User: One tryptophan, sitting in a loop, is the landmark of this target site. The target is the YdhG-like domain-containing protein from Paenibacillaceae, and the binder is a small helical protein.
Target sequence: MTAKKDNNKTKKLTGQEQAEKFLSELNHPLKPEIEYVRNIIREANDQLSEHMKWNAPSYFIHGDDRITFNLHGKEGFRLIFHCGSKVTEHAKGKPLFEDSTELLEWLAGDRAAIRFRSLDEIELKKESLKQVVNKWIDVTKDI
Starting binder: GEEESREELRERLMKLIKELEEAARIMGDDEEELFEFYFSKMSPEELRRMLKLLRKMGYRKNPHRRKMRRVALEILRER

Modelled complex:
């Protein structure tokens, strides 16, 4: 016996709305700093879309994730710059590019991270972070 | 019922295990903290069912699954 309800569908949240809800409910000591970095990413590149992936806000273009928050560590938080779920041919090679800002800590040829510990640190890095965001997207757009 | 069936729970947990393996690869070397974050929110029954699933899927040759198992066991012992 099934109850038929043709109008009980709730409107599905957009990826951005899901991220906003996640952040509104977030219990993290650096929550204001996380939200500030989120705003920097969104200001840096208006081609990036936002959704939730791997239980964190993640930024994608043309269906491929490229920048994802890592919020589960105990020493601040990180942004992970990557090429999505696929292991690329670049993973075992040299870094995808020479990072003139020196913000990136390379984890593999196709993955890098930036760690943030305080608002002051983020303010100092703000313009360089915007440069790195755009450089990452430009270099990885064909991967 | 309206409650999650055993089959639905198994599928959800299998999907979670595979998603956590992917997350561990992408996000780097702090996987114990990653797994603690997810597992601490699970009920003891869900954790026990995940441990059974990890054994069936195989964990001995999978470093991520071995760490998942260790973290889940530690959380259950602390409850």
């Amino acid at each position: 016996m099934t109850a038929k309800k043709d109008n009980n569908k709730t409107k599905k949240l957009t990826g951005q709305e899901q991220a906003e809800k996640f952040l509104s409910e977030l219990n993290h000591p650096l929550k204001p700093e996380i939200e500030y970095v989120r705003n920097i990413i969104r200001e840096a590149n208006d081609q990036l879309s936002e959704h939730m992936k791997w239980n964190a806000p993640s930024y994608f273009i043309h269906g491929d994730d490229r920048i994802t928050f890592n919020l589960h560590g105990k020493e601040g938080f990180r942004l992970i710059f990557h090429c999505g779920s696929k292991v690329t041919e670049h993973a075992k090679g040299k870094p995808l590019f020479e990072d003139s800002t020196e913000l990136l800590e390379w984890l593999a040829g196709d993955r890098a991270a930036i760690r943030f510990r305080s608002l002051d640190e983020i303010e100092l890095k703000k313009e360089s972070l915007k440069q790195v965001v755009n450089k990452w997207i430009d270099v990885t757009k064909d991967i | 019922g309206e409650e999650e069936s055993r089959e639905e729970l198994r599928e959800r947990l299998m999907k979670l295990i595979k998603e956590l393996e992917e997350a561990a690869r992408i996000m780097g070397d702090d996987e114990e903290e990653l797994f603690e974050f997810y597992f601490s929110k699970m009920s003891p029954e869900e954790l026990r069912r995940m441990l059974k699933l990890l054994r069936k899927m195989g964990y001995r040759k999978n470093p991520h699954r071995r760490k998942m198992r260790r973290v889940a066991l530690e959380i259950l012992r602390e409850r």
What does the starting interface look like?

Reply: The tryptophan is Trp54. Glu22, Ala23, Ile26 and Met27 on the binder's first helix all rest against it. Further along the site lie the target's Asn70, Arg78 and Arg111, and the binder's second helix covers Asn55. Everything here, structures and outcomes alike, is computed; no assay stands behind it.

User: Start with the second helix. What does the mutation Tyr38His do?

Reply: Tyr38 lies against the target's Asn55, and its side chain hydrogen-bonds to the backbone of Trp54 and Asn55. Predicted binding is essentially unchanged with histidine, so the template stays as it is. His38 keeps the contact with Asn55 but loses the hydrogen bonds. Those bonds may simply count for little in the prediction.

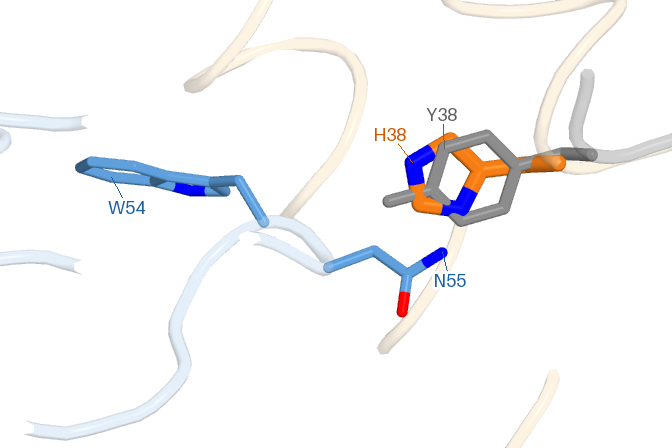
Tyr38His, with the old side chain in gray, the new one in orange and the target's Trp54 and Asn55 in blue. Throughout, dashed lines are the polar contacts of just the one model drawn; the discussion ignores those that don't recur across predictions.

User: On the first helix, Ala23 faces the tryptophan. Does more bulk help, as in Ala23Ile?

Reply: Ala23 makes a small nonpolar contact with the target's Trp54. Computed binding neither rises nor falls in this variant, and alanine stays. Ile23 still touches Trp54, and the binder's Met27 now reaches the target's Ile80, while Tyr38 loses its hydrogen bond to the backbone of Asn55. The added nonpolar surface seems to bring no net benefit.

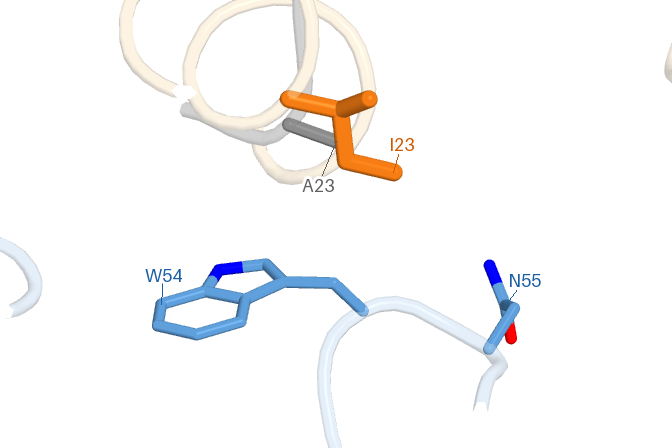
Ala23Ile beside the target's Trp54 and Asn55.

User: What about the far end of the chain, with Arg79Lys?

Reply: Arg79 is the binder's last residue and has no lasting contact with the target. The mutation is predicted to leave binding as it was, so it is not adopted. Lys79 makes no contact either. A swap that keeps the positive charge, away from the interface, would be expected to matter little.

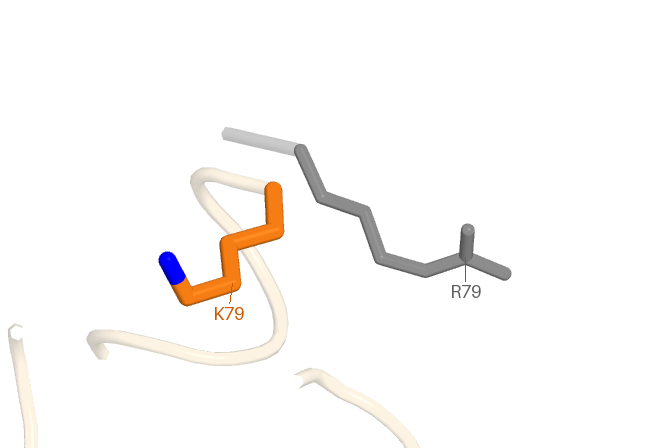
Arg79Lys, with no target residue close enough to be drawn.

User: Back to position 38, this time with an amide: Tyr38Gln?

Reply: The template still has Tyr38, held to the target by its side-chain hydrogen bonds to the backbone of Trp54 and Asn55. Glutamine gives no clear change in predicted binding, and tyrosine is kept. Gln38 hydrogen-bonds to the side chain of Asn55 instead, though the binder's Met27 loses its contact with Trp54. One polar contact may be standing in for another.

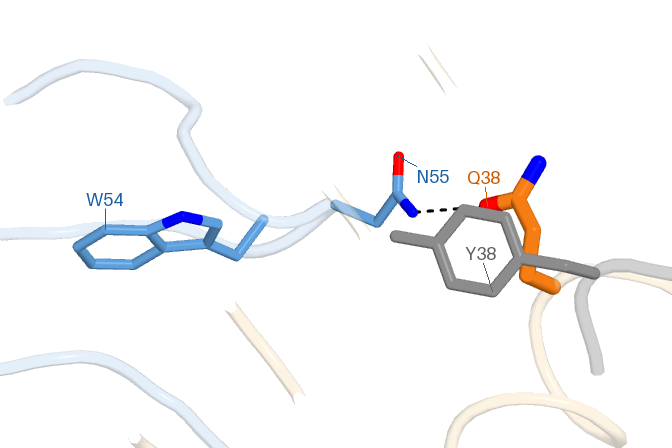
Tyr38Gln near the target's Trp54 and Asn55.

User: Ile26 sits in the middle of the first helix's contact surface. What if it becomes charged, as in Ile26Glu?

Reply: Ile26 nestles against the target's Trp54 and His82, and its backbone hydrogen-bonds to Arg111. Predicted binding is weaker with glutamate, so the template keeps isoleucine. The model no longer places the variant on the site with confidence, which leaves no new contacts to read. A likely reason is that a charged side chain is a poor replacement for a nonpolar one against the tryptophan.

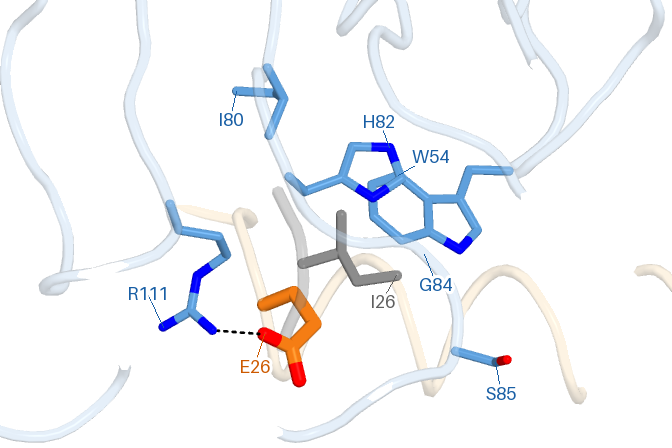
Ile26Glu among the target's Trp54, Ile80, His82 and Arg111.

User: The loop after that helix holds Asp29. Does one extra carbon matter, in Asp29Glu?

Reply: Asp29 has no lasting contact with the target. The mutation is predicted to improve binding, and Glu29 joins the template. It now lies along the target's Arg78 and forms salt bridges with Arg78 and Arg115. The longer side chain probably lets the negative charge reach those arginines. The gain comes despite some cost: the binder's Arg25 ends up close to the like-charged Arg111, and Met27 loses touch with Trp54.

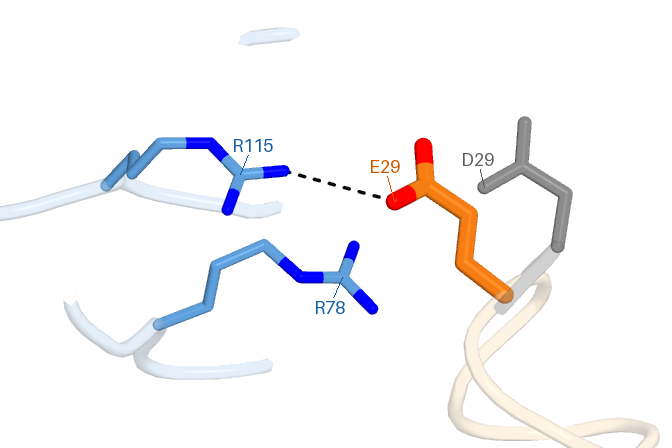
Asp29Glu facing the target's Arg78 and Arg115.

User: Position 23 again, now going smaller with Ala23Gly?

Reply: Ala23 is still resting on the target's Trp54. Computed binding goes up with glycine, so Gly23 is carried forward. It hardly meets Trp54 itself, but its neighbors shift: Glu19 gains a backbone hydrogen bond to Trp54, and the side chain of Glu22 now bonds to the backbone of Ser85. In exchange, Glu22 gives up its bonds to the side chains of Trp54 and Ser85 and comes near the like-charged Asp64, and Arg25 loses its bond to the Ser85 backbone. Less bulk may let the helix settle better against the tryptophan.

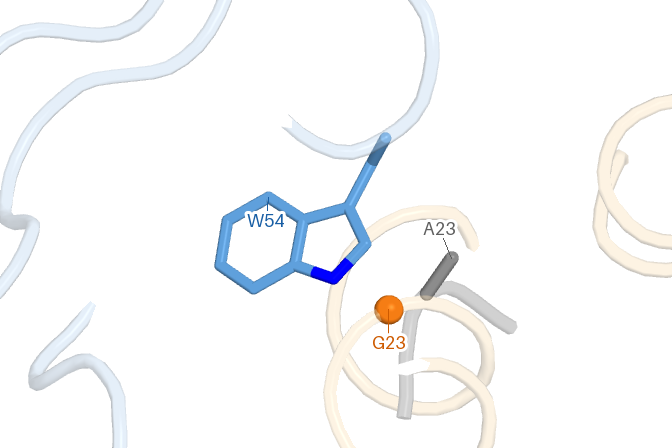
Ala23Gly next to the target's Trp54.

User: Now a double variant, Asp30Gly/Leu73Glu, one mutation in the loop and one on the fourth helix. What happens?

Reply: Asp30 hydrogen-bonds to the target's Asn70 and sits against His72; Leu73 touches nothing on the target. Together the mutations are predicted to improve binding, and both enter the template. Gly30 only grazes His72, and Glu73 remains free of the target. Elsewhere, backbone hydrogen bonds appear from Ile26 to Arg111 and from Glu29 to Asn70, and Met27 regains Trp54, while Ile26 leaves Ile80. Glycine's flexibility may help the loop adapt, but the pair does not show which mutation matters.

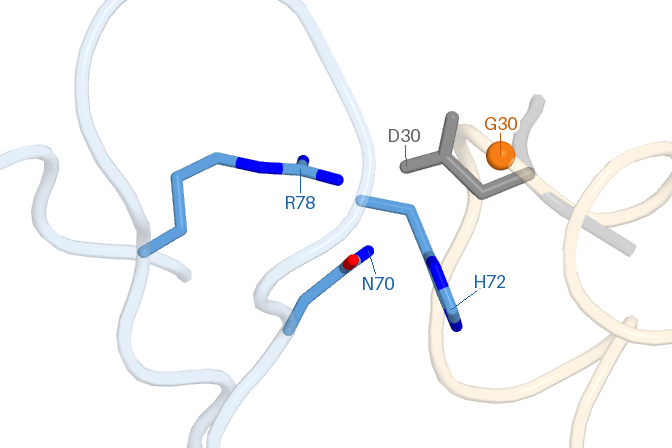
Asp30Gly near the target's Asn70, His72 and Arg78.

User: On the second helix, Phe37 is next to Tyr38. Does a hydroxyl help, in Phe37Tyr?

Reply: Phe37 lies against the target's Asn55. The variant is predicted to bind about as well as the template, which therefore keeps phenylalanine. Tyr37 makes the same contact and no new one. The added hydroxyl apparently finds no partner on the target, while the aromatic ring is retained.

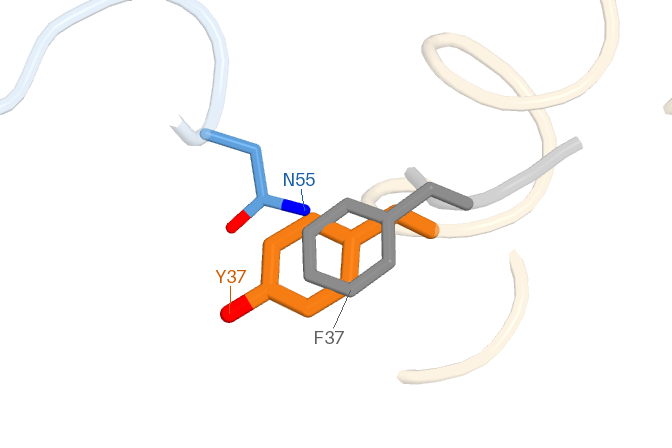
Phe37Tyr beside the target's Asn55.

User: Met27 is close to polar Asn70 as well as the tryptophan. Would Met27Asp suit it?

Reply: Met27 covers the target's Trp54 and Asn70, and its backbone hydrogen-bonds to Arg78. Computed binding goes down with aspartate, and methionine stays. Asp27 does form a side-chain hydrogen bond to Asn70, and Tyr38 gains one to the Trp54 backbone. However, Arg25 leaves Val87 and Ile26 loses its backbone bond to Arg111. A short, charged side chain probably cannot replace methionine's nonpolar contact.

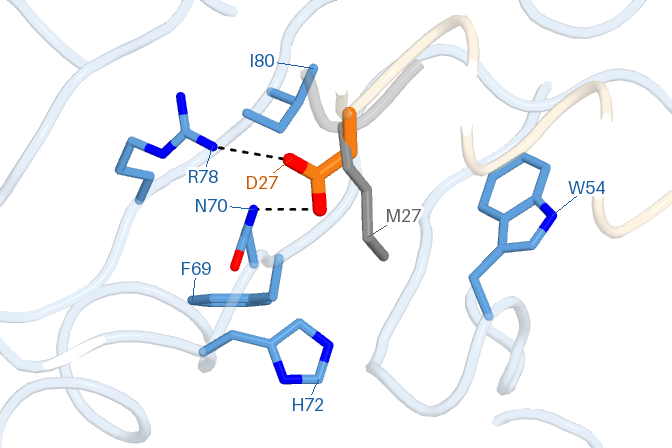
Met27Asp among the target's Trp54, Asn70, Arg78 and Ile80.

User: What about a gentler change at position 26, Ile26Val?

Reply: Ile26 touches the target's Trp54 and His82, with its backbone bonded to Arg111. Predicted binding holds level, so isoleucine remains. Val26 reproduces all of those contacts. The two side chains are both nonpolar and similar in size, which likely explains why the prediction barely distinguishes them.

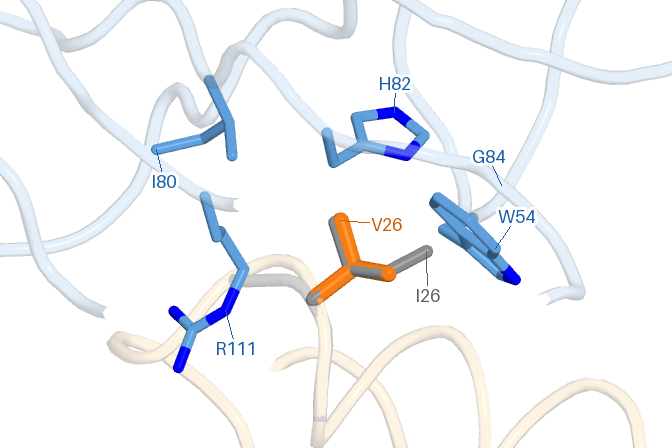
Ile26Val near the target's Trp54, His82 and Arg111.

User: And Leu34Pro, on the second helix?

Reply: Leu34 adds another nonpolar contact to the target's Trp54. Predicted binding is far weaker with proline, and the template keeps leucine. The variant has no reliably modelled placement on the target. Proline fits poorly within most helices, so damage to the helix is a plausible cause, along with the loss of leucine's contact.

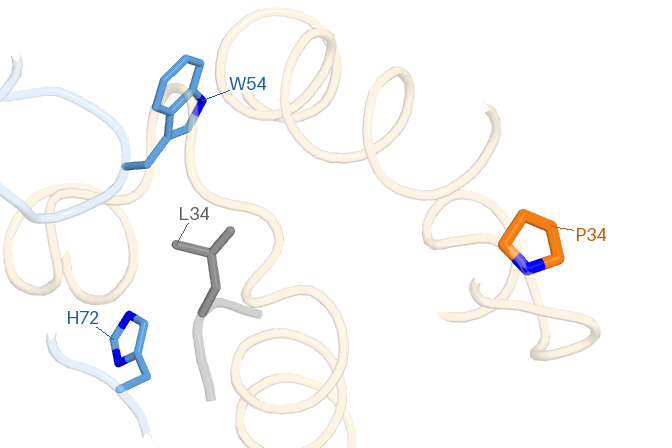
Leu34Pro, laid onto the template's pose, with the target's Trp54 and His72.

User: Here is another pair, Arg25Gln/Gly28Glu. It removes one charge and adds the opposite one nearby. How does it do?

Reply: The side chain of Arg25 hydrogen-bonds to the backbone of the target's Gly84 and lies along Val87, while its backbone bonds to Arg111. Gly28 only brushes Arg111. The pair makes no real difference to computed binding, and neither mutation is kept. Gln25 retains just a faint contact with Arg111, but Glu28 forms a salt bridge with Arg111 and also touches Leu107. Ile26 gains Ile80, and Tyr38 a bond to the Trp54 backbone. The new charge pairing may offset what arginine gave up, though the two effects cannot be separated.

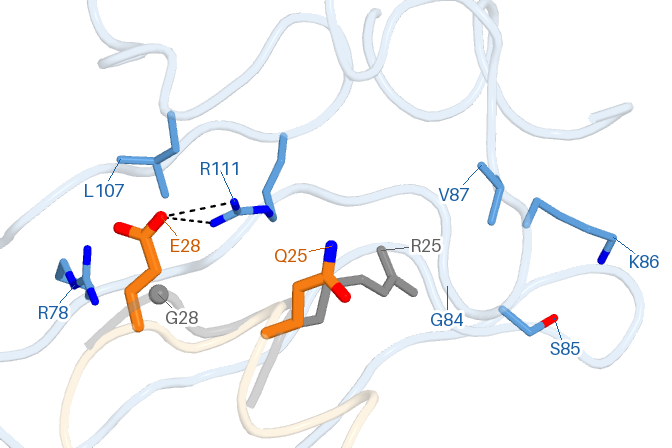
Arg25Gln/Gly28Glu around the target's Gly84, Val87, Leu107 and Arg111.

User: What if two contact positions on the first helix turn positive, in Glu22Lys/Ile26Lys?

Reply: Glu22 rests on the target's Trp54 and Ser85, and its side chain bonds to the Ser85 backbone. Ile26 contacts Trp54 and His82, with its backbone bonded to Arg111. This variant is predicted to impair binding severely, so the template is unchanged. No trustworthy docked structure remains to compare. Ile26Glu also weakened predicted binding, so a charge at position 26 is a plausible contributor, but the share due to Glu22Lys is unknown.

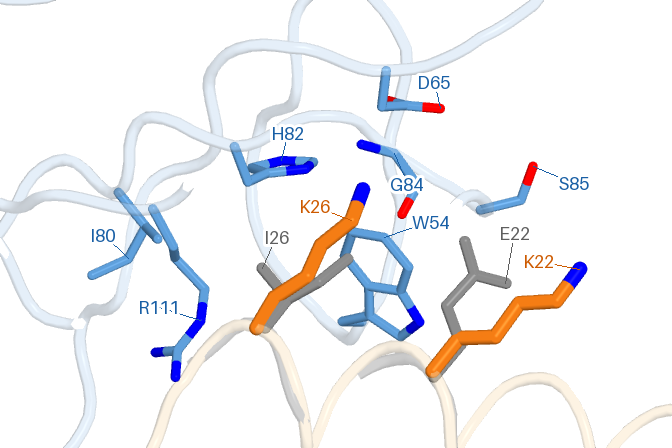
Glu22Lys/Ile26Lys, laid onto the template's pose, near the target's Trp54, His82, Ser85 and Arg111.

User: Next is Glu19Arg/Glu33Ala, which removes a negative charge from each of the first two helices. Does that pay?

Reply: Glu19 meets the target through a backbone hydrogen bond to Trp54, and Glu33 sits against His72. Predicted binding is stronger with the pair, and both mutations join the template. Arg19 keeps the backbone bond and now lies along Lys53, while Ala33 has only a slight contact with His72. These contacts do not explain the gain: arginine beside lysine is no obvious charge match, and neither mutation was tested alone.

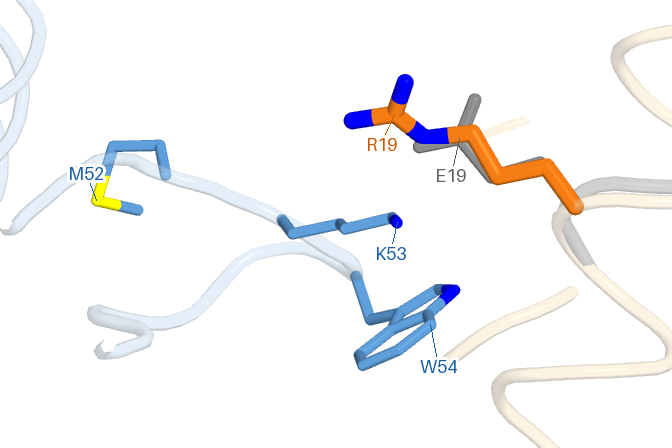
Glu19Arg near the target's Met52, Lys53 and Trp54.

User: The template has changed since Met27Asp was tried. Does the same mutation behave differently now?

Reply: Met27 now sits against the target's Asn70 and also bonds to it through its backbone. Computed binding drops sharply with aspartate, so methionine stays once more. This time the model gives no dependable placement, and even the hydrogen bond seen before cannot be counted on. The same inference holds: a short charged side chain is a poor stand-in for a long nonpolar one here.

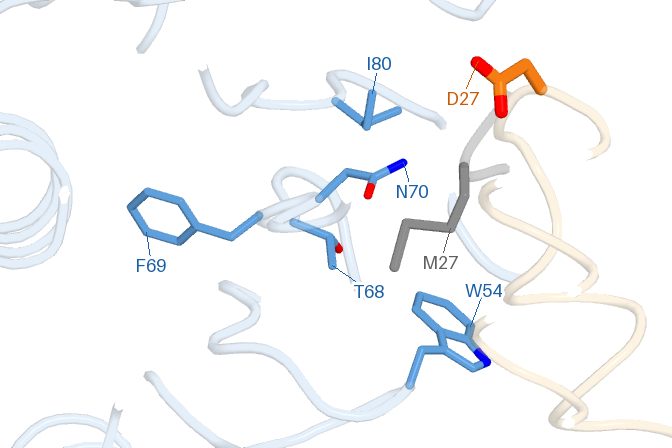
Met27Asp, laid onto the template's pose, with the target's Trp54, Phe69, Asn70 and Ile80.

User: What about reversing a charge near the start of the first helix, with Arg6Glu?

Reply: Arg6 has no lasting contact with the target. Predicted binding stays put, and arginine is retained. Glu6 makes no contact either. Even a full charge reversal seems to matter little this far from the interface.

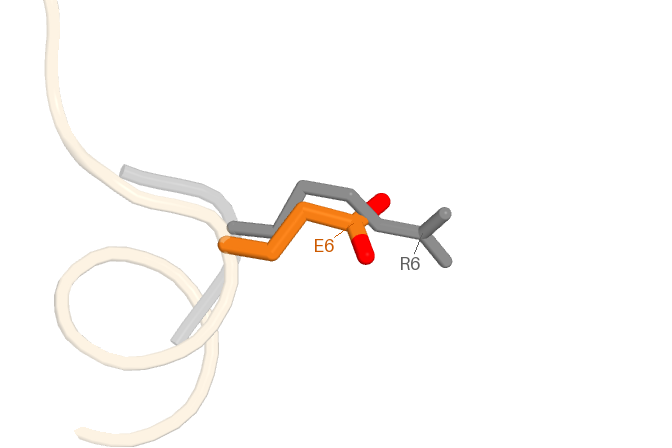
Arg6Glu, with no target residue close enough to be drawn.

User: And Gly23Val/Arg25His, which puts bulk back beside the tryptophan and swaps the nearby arginine?

Reply: Gly23 makes only a marginal contact with the target's Trp54. Arg25 bonds through its side chain to the Gly84 backbone and through its own backbone to Arg111. Predicted binding is much weaker with the pair, and the template keeps both residues. Yet Val23 presses on Trp54, and His25 touches Ser85 and hydrogen-bonds to Arg111. What disappears is Arg19's contact with Lys53 and its backbone bond to Trp54. Bulk at position 23 may disturb how the helix sits, but histidine could share the blame.

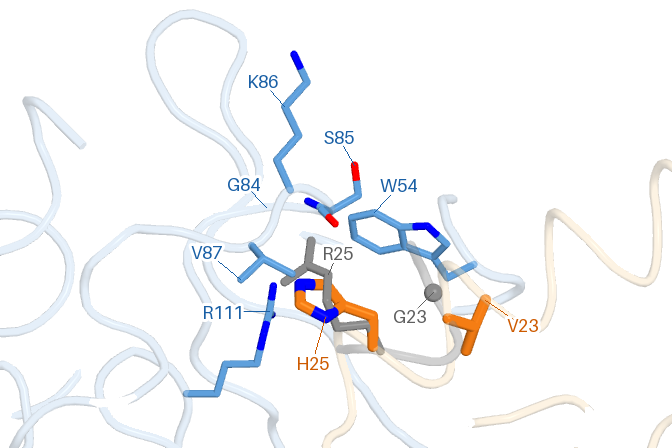
Gly23Val/Arg25His near the target's Trp54, Gly84, Ser85 and Arg111.

User: So which design comes out on top, and how does it differ from the start?

Reply: The current template is the overall best, with predicted binding far stronger than the starting design's. It carries Glu19Arg, Ala23Gly, Asp29Glu, Asp30Gly, Glu33Ala and Leu73Glu.
Best design: GEEESREELRERLMKLIKRLEEGARIMGEGEEALFEFYFSKMSPEELRRMLKLLRKMGYRKNPHRRKMRRVAEEILRER

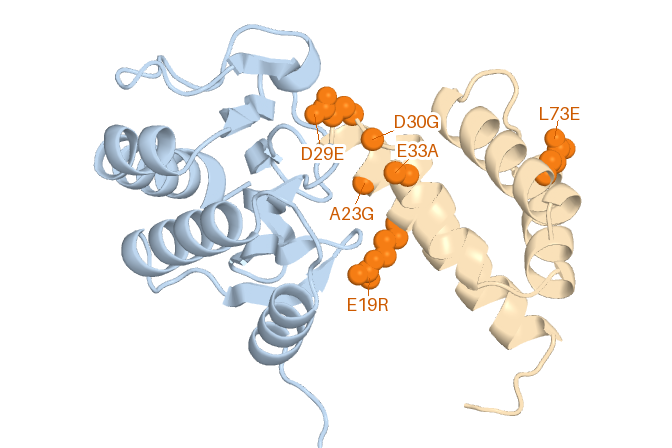
The whole complex, with the target in pale blue, the binder in pale orange and the side chains that differ from the start as orange spheres.

User: What does this target want from a binder, then?

Reply: The predictions favor a nonpolar face on the first helix. Position 26, against the target's Trp54 and His82, accepts isoleucine or valine; glutamate weakens predicted binding, and lysine does badly in a pair. Position 27 favors methionine over aspartate in both templates tried. On the second helix, leucine at 34 also serves Trp54, and proline there is best avoided.

Close to the tryptophan, smaller looks better at position 23: glycine beats alanine, isoleucine adds nothing over alanine, and valine fails in company with Arg25His. In the loop, position 29 wants a negative charge with enough reach for the target's Arg78 and Arg115, which glutamate has and aspartate seems to lack.

Other positions are more forgiving. Tyrosine, histidine and glutamine are interchangeable at 38 in the starting design, as are phenylalanine and tyrosine at 37 in a later template. Positions 6 and 79, away from the target, tolerate the changes tried.

Some lessons stay open. Glu22 and Arg25 both bond to the loop around Ser85, but they were changed only alongside other residues, so their own worth is unresolved. Likewise, Asp30Gly/Leu73Glu and Glu19Arg/Glu33Ala help as pairs, with no way to divide the credit. Overall, the predictions favor nonpolar side chains at 26, 27 and 34, little bulk at 23 and a glutamate facing the arginines, and they warn against placing charge at 26 or 27.